User: The target is a putative PIN family toxin component of a toxin-antitoxin system from Pseudomonadota: MRVVLDTNVVVSGLMLPASRPGRILAAWEAGLFLLVTSDDLLAELADVLDQPKIRRRVRWSKDSIDDYVSTMRAFSHVVNARQYRRPIVRDINDDIVLATMVAGRADWLVTGDKDFLVLAEGYPILSPAAFWLRHGW

The starting binder is a nanobody, numbered sequentially along its chain: QVQLQESGGGLVQAGGSLRLSCAASGSISGILFTTWYRQAPGKQREWVATMQGSGRTAYASSVEGRFTLSRDNAKNTVYLQMNSLKPEDTAVYYCNLLRLGTQYWGQGTQVTVSS

Predicted starting complex, target first:
Amino acid sequence: MRVVLDTNVVVSGLMLPASRPGRILAAWEAGLFLLVTSDDLLAELADVLDQPKIRRRVRWSKDSIDDYVSTMRAFSHVVNARQYRRPIVRDINDDIVLATMVAGRADWLVTGDKDFLVLAEGYPILSPAAFWLRHGW
Amino acid sequence: QVQLQESGGGLVQAGGSLRLSCAASGSISGILFTTWYRQAPGKQREWVATMQGSGRTAYASSVEGRFTLSRDNAKNTVYLQMNSLKPEDTAVYYCNLLRLGTQYWGQGTQVTVSS
């Protein structure tokens, strides 16, 4: 099963390990699904994890953030999403998440972002709670 | 409370072999996501190899074919078998366990490869 996790799902999972996002990250660490990502999404994740608010919650050094992102890249299906970008949503950063899902032929995109969730009739998009309910290992 | 203990480092001639061990103890059930990093003096820490909870492995291109990960689940231990060692492999090797939003680190074990 190929799954894209949006950046906020990963960040929320790291901040709150017992939450649905946290359990989804644990499922990835256990090898229960293949993470689909892009270098653009990995760069966004590194940038968000380095923000002061997030660093105070996750408590990782910059080196540990880079280590995490590099390891995630090594254990993911990394796609070139730039040629698949479509301005379906208002935020250009959100377009790269959808482009990554399409380019990687992901079975699911997991996101809490309401702008993506309204597209669920045309795209395989689930909230973290809905994804966990469907697959909850 | 998770504690990691690395062992197996030392001095070895080029072309030789070493086996590093990373033993996890404390409040843990199994080894889920284990990574070896290495750091030579004055250089950035380098990713070496990772084993996912499923047993899937990935290696840095500089070590692929020479280094092998294995695991003993009964002992909560991950091994890094290092063959055909080169002077460029000289570094402090660190074991990392990623679990539930937390990274756990060992103290490191020195590997020195002489020509």

How does it sit?

Advisor: It lies against a mostly helical surface. Its CDR2 hydrogen-bonds to the target's backbone from Trp28 to Ala30 and gathers around target Phe75. Phe33 in CDR1 meets target Trp28, Glu29 and Thr71, while CDR3 reaches target Trp60 and Tyr68. From the framework, Arg45 forms a salt bridge with target Asp67.

Every structure here is computed, and each effect comes from comparing predicted interfaces rather than from measurement. Each round alters the template, meaning the best design so far.

User: Arg56 in CDR2 rests against target Phe75. Is Arg56 to Leu likely to hurt the interaction?

Advisor: Yes, it likely hurts it. The variant has no reliable predicted placement. Arginine's long chain and flat, charged tip may suit an aromatic ring better than leucine does.

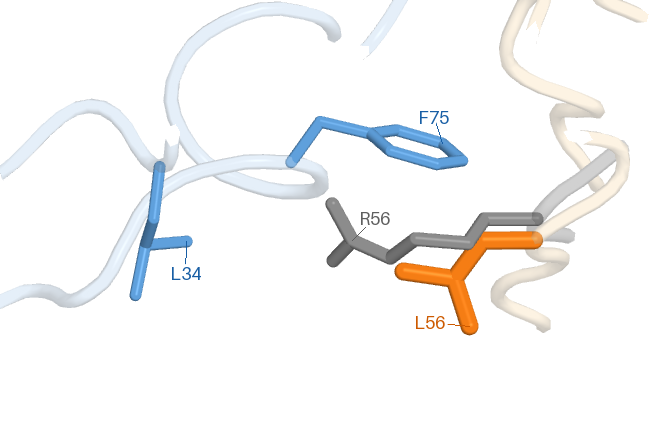
Arg56 to Leu near target Leu34 and Phe75, with the old side chain gray, the new one orange and target residues blue. Here and below, any dashes link polar atoms that lie close in one sampled model; only those that persist from model to model count as bonds in the text.

User: Gly101 in CDR3 only grazes target Leu14, Pro17 and Trp60. Is binding enhanced by Gly101 to Leu?

Advisor: No, predicted binding is greatly diminished, and the placement becomes uncertain. There may be no room for a side chain, or the loop may need glycine's flexibility.

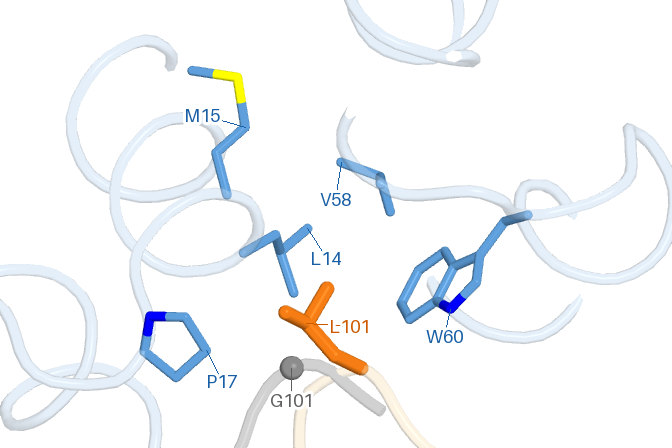
Gly101 to Leu among target Leu14, Pro17 and Trp60.

User: Gln103 in CDR3 lies against target Trp60 and hydrogen-bonds to the backbone of target Ser64. Would ordering Gln103 to Ile give me a better binder?

Advisor: No, a predicted equivalent, so the template stays. Isoleucine keeps the Trp60 contact but cannot make the hydrogen bond, which suggests that bond is dispensable.

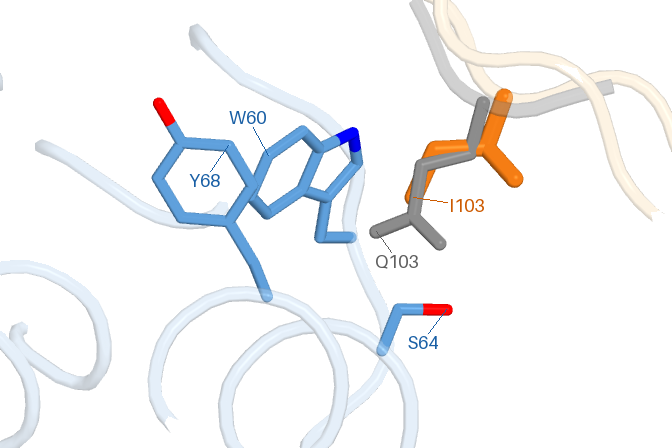
Gln103 to Ile beside target Trp60, Ser64 and Tyr68.

User: In CDR3, Leu98 touches target Glu29, Trp60 and Tyr68, while Leu100 skims target Pro17, Ala26 and Glu29. Is Leu98 to Glu with Leu100 to Ile likely to hurt?

Advisor: No, the interaction probably stays about the same, and neither is kept. Glu98 puts a negative charge near target Glu29, and binder Gln103 loses its hydrogen bond. However, Ile100 settles against target Pro17, Leu25, Ala26 and Glu29, and binder Leu32 gains contacts. Gains and losses may cancel.

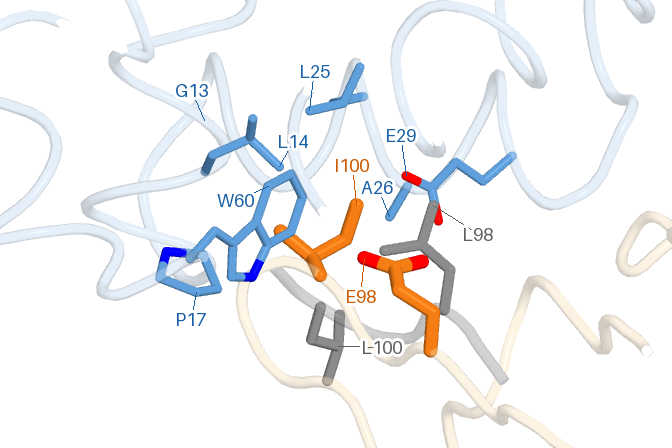
Leu98 to Glu and Leu100 to Ile near target Pro17, Leu25, Ala26, Glu29 and Trp60.

User: Gly53 in CDR2 shares a backbone hydrogen bond with target Glu29, and Arg56 leans on target Phe75. Does Gly53 to Gln with Arg56 to Glu enhance binding?

Advisor: No, it is predicted to be diminished. Gln53 touches target Ala30 but loses the backbone bond, Glu56 hardly reaches Phe75, and binder Gln52 parts from target Gly31. Either substitution could be responsible.

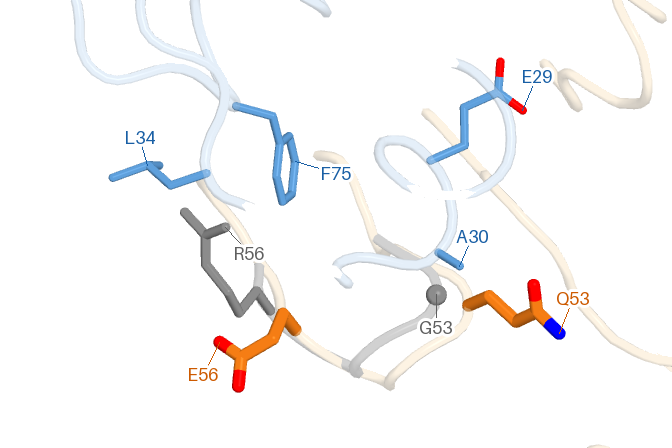
Gly53 to Gln and Arg56 to Glu near target Glu29, Ala30 and Phe75.

User: Leu100 sits loosely by target Pro17, Ala26 and Glu29. Would Leu100 to Tyr give me a better binder?

Advisor: No, the prediction is an equivalent binder, so leucine stays. Tyrosine rests only against Ala26, so its extra bulk apparently finds little use.

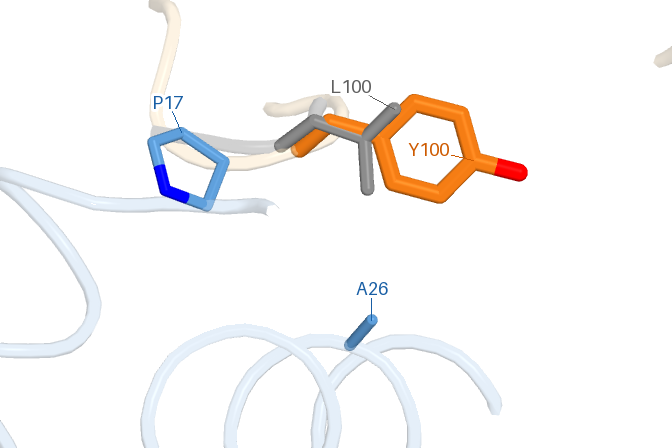
Leu100 to Tyr beside target Pro17 and Ala26.

User: Thr35 in CDR1 just brushes target Thr71. Is Thr35 to Leu likely to hurt the interaction?

Advisor: Yes, it likely hurts it badly, and no dependable complex emerges. A larger side chain might crowd the target's helix or disturb neighboring binder residues.

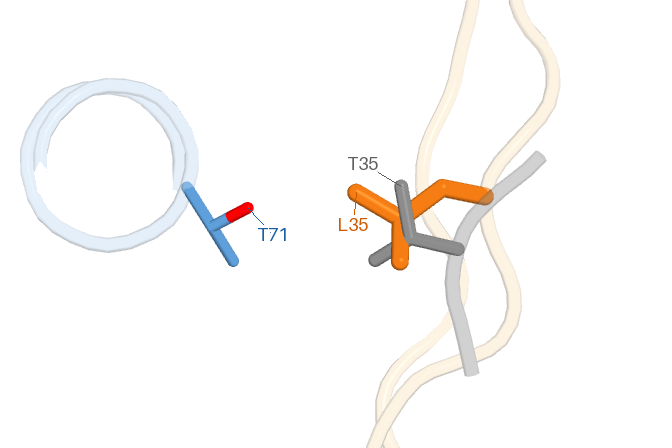
Thr35 to Leu opposite target Thr71.

User: Leu32 in CDR1 makes only glancing contact with target Glu29. Is binding enhanced by Leu32 to Pro?

Advisor: Yes, predicted binding is enhanced, and this becomes the template. Proline itself has no steady target contact. Elsewhere, binder Leu100 settles onto target Ala26, and the backbone of binder Gly101 bonds to target Trp60. Binder Tyr37 loses its hydrogen bond to target Thr71, while Leu98 and Gln103 ease off target Glu29 and Trp60, respectively. The contacts give no clear explanation, though proline may stiffen CDR1 in a useful shape.

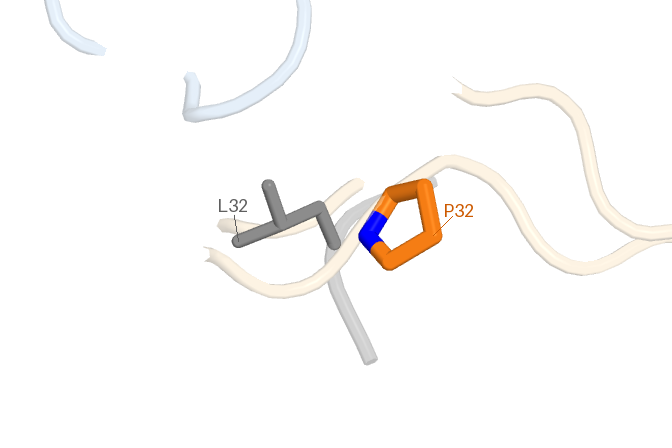
Leu32 to Pro, with no target residue close enough to be drawn.

User: Gly53 bonds to the backbone of target Glu29, and Ala58 in CDR2 touches target Phe75. Would Gly53 to Asn with Ala58 to His give me a better binder?

Advisor: No, a far worse one is predicted, with no trustworthy placement. Both enlarge small residues lying close to the target, so crowding at either is plausible.

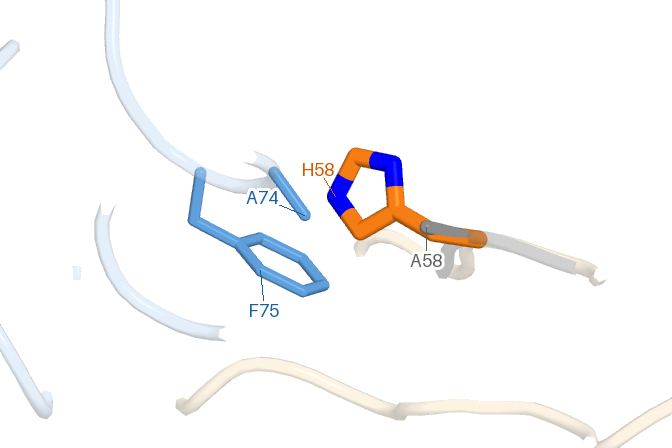
Ala58 to His, laid onto the earlier design's pose, beside target Ala74 and Phe75.

User: Gln52 in CDR2 hydrogen-bonds to the backbone of target Trp28 and contacts target Phe75. Is Gln52 to Phe likely to hurt?

Advisor: Yes, it likely hurts a great deal, leaving the binder's position unresolved. Phenylalanine cannot replace the amide's hydrogen bond, and its ring may be too bulky here.

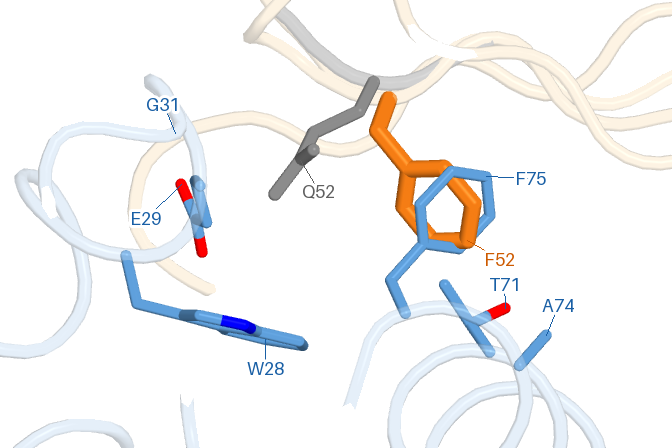
Gln52 to Phe, laid onto the earlier design's pose, near target Trp28, Gly31 and Phe75.

User: Leu100 now lies against target Ala26, with its backbone bonded to target Glu29. Does Leu100 to Val enhance binding?

Advisor: Yes, the prediction is enhanced binding, and Val100 joins Pro32 in the template. Valine nestles among target Leu14, Pro17, Leu25 and Ala26. Binder Gln103 regains contact with target Trp60, although Gly101 loses its bond there. A short, branched side chain seems to fit this hydrophobic pocket more snugly.

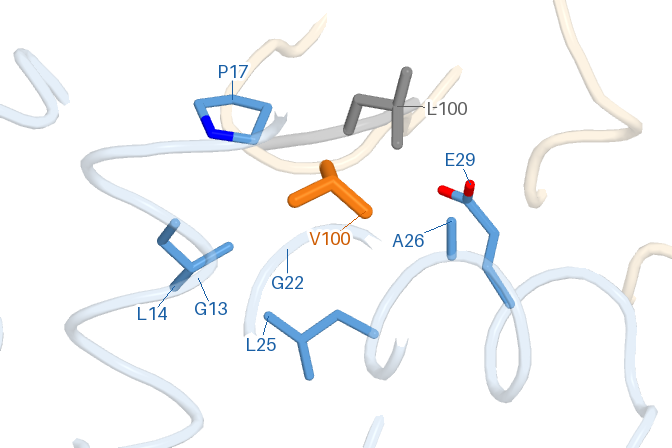
Leu100 to Val among target Leu14, Pro17, Leu25 and Ala26.

User: With Val100 in that pocket, would Val100 to Met give me a better binder?

Advisor: No, it is expected to be worse. Methionine has a backbone bond to target Glu29, but of the pocket residues it keeps only Pro17. It is probably too long to sit where valine does.

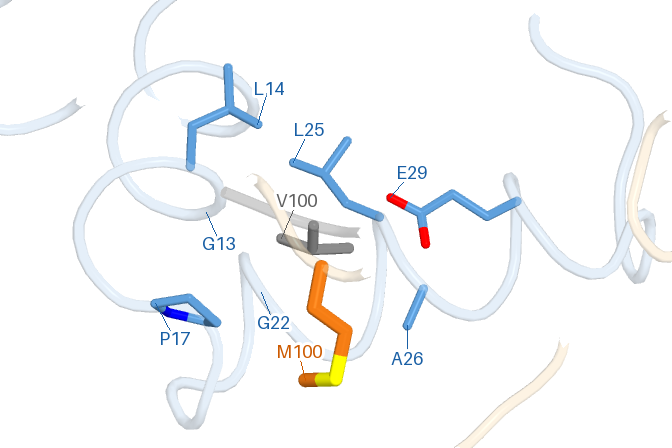
Val100 to Met near target Leu14, Pro17, Leu25 and Glu29.

User: Gly53 still bonds to target Glu29, and Ala58 still meets target Phe75. Is Gly53 to Pro with Ala58 to Asp likely to hurt?

Advisor: Yes, it likely hurts severely. Pro53 touches target Glu29 and Ala30, but the backbone bond is gone, as is the one from binder Ser54 to Ala30. Asp58 scarcely reaches Phe75. A new salt bridge from binder Arg99 to Glu29 does not make up the difference. Proline lacks a backbone hydrogen to donate and aspartate suits an aromatic face poorly, so both may contribute.

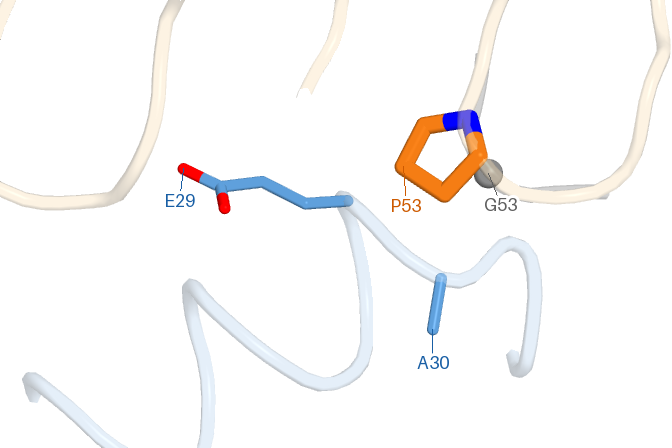
Gly53 to Pro beside target Glu29 and Ala30.

User: Val100 contacts target Leu14, Pro17, Leu25 and Ala26. Is binding enhanced by Val100 to Gly?

Advisor: No, modelled binding is diminished. Glycine offers only a backbone bond to target Glu29, presumably leaving the pocket empty.

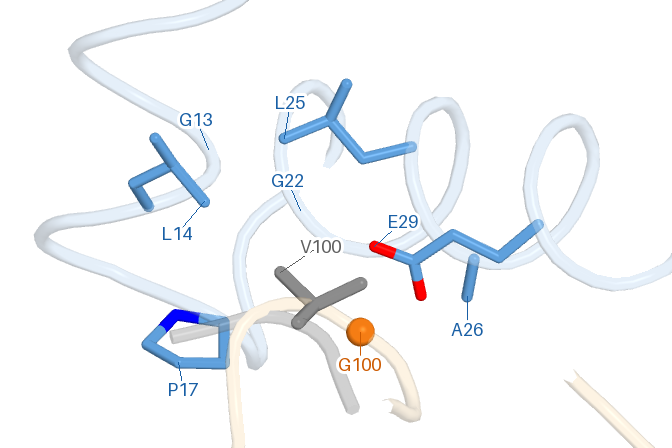
Val100 to Gly near target Leu14, Pro17, Leu25 and Glu29.

User: At the same pocket, would Val100 to Phe give me a better binder?

Advisor: No, a much worse one is predicted. Like tyrosine, phenylalanine reaches only target Ala26, which suggests that rings cannot enter. Tyrosine may have escaped a penalty because it replaced a leucine that was itself poorly seated.

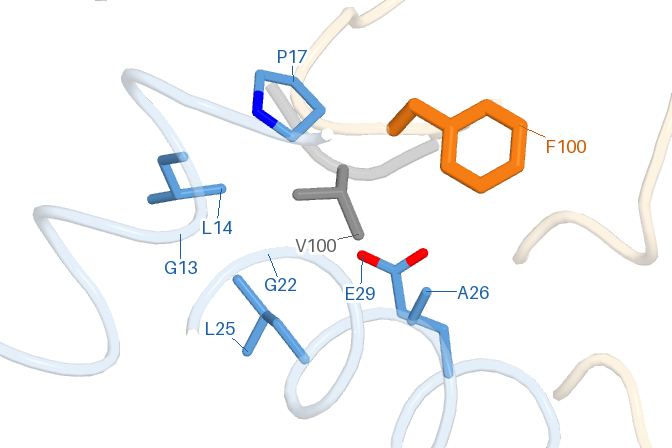
Val100 to Phe near target Leu14, Pro17, Leu25 and Ala26.

User: Pro32 has at most a faint contact with target Glu29. Is Pro32 to Lys likely to hurt?

Advisor: Yes, it likely does considerable harm, and no convincing placement is found, even with an opposite charge nearby. That fits the idea that this position matters through loop shape.

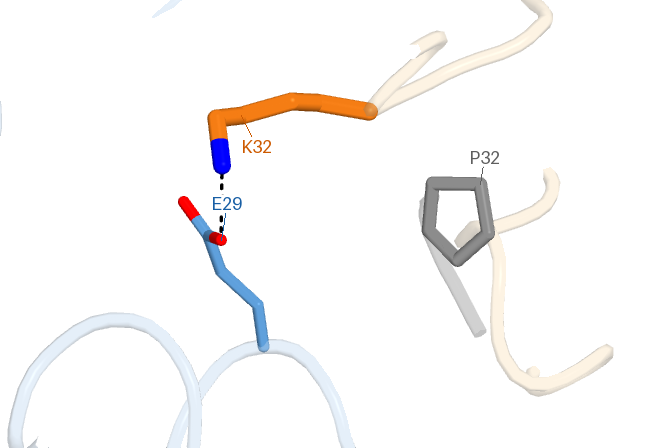
Pro32 to Lys near target Glu29.

User: Ile31 in CDR1 skims target Glu29 and Ala30, while Gln103 touches target Trp60 and bonds to target Ser64. Does Ile31 to Gly with Gln103 to Phe enhance binding?

Advisor: Yes, predicted binding is enhanced, and both enter the template. Binder Gly31 forms a backbone hydrogen bond with target Ala30, and Phe103 spreads across target Trp60, Ser64, Asp67 and Tyr68. Binder Gly101 recovers its bond to Trp60, while Leu98 loses touch with that residue. Glycine may let CDR1 approach more closely, and the ring may cover aromatic surface that isoleucine did not, but neither substitution can be credited alone.

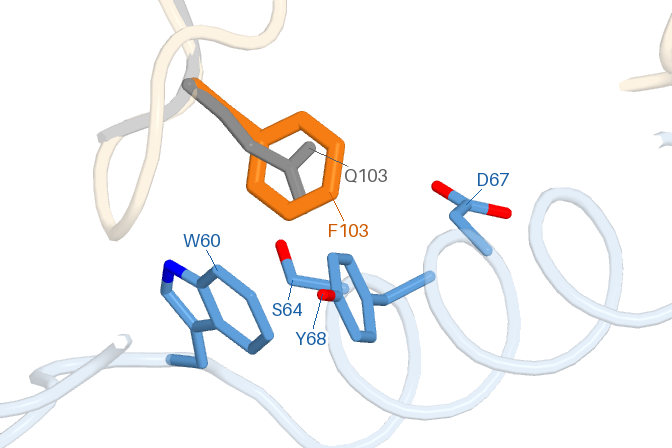
Gln103 to Phe among target Trp60, Ser64, Asp67 and Tyr68.

User: Which design is best overall?

Advisor: The one carrying Ile31 to Gly, Leu32 to Pro, Leu100 to Val and Gln103 to Phe. It has a confidently modelled interface and is predicted to be far better than the start: QVQLQESGGGLVQAGGSLRLSCAASGSISGGPFTTWYRQAPGKQREWVATMQGSGRTAYASSVEGRFTLSRDNAKNTVYLQMNSLKPEDTAVYYCNLLRVGTFYWGQGTQVTVSS

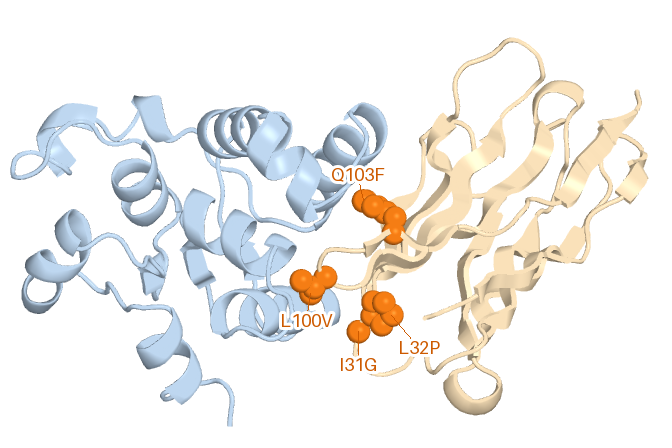
The final complex, with the target pale blue, the binder pale orange and side chains that differ from the start as orange spheres.

User: What does this target want from a binder?

Advisor: The predictions favor hydrogen bonds to the target's backbone from Trp28 to Ala30, made by binder Gln52's amide and the main chain of Gly31, Gly53 and Ser54. Around target Phe75, they favor keeping binder Phe33, Thr50, Arg56 and a small Ala58. Binder Tyr37 and Arg45 meet target Asp67 in both the starting and final designs, though neither is varied.

In CDR3, they favor a compact, branched hydrophobic residue at 100, best of all valine, for the pocket of target Leu14, Pro17, Leu25 and Ala26. Glycine suits 101, and phenylalanine at 103 covers target Trp60 and Tyr68, although its benefit appears only alongside binder Gly31. In CDR1, proline is preferred at 32, apparently for shape.

They argue against leucine at binder positions 35, 56 and 101, a ring at 52, lysine at 32, and trading Val100 for something longer, aromatic or without a side chain. Replacing Gly53 also looks risky, though every such variant carries a second substitution.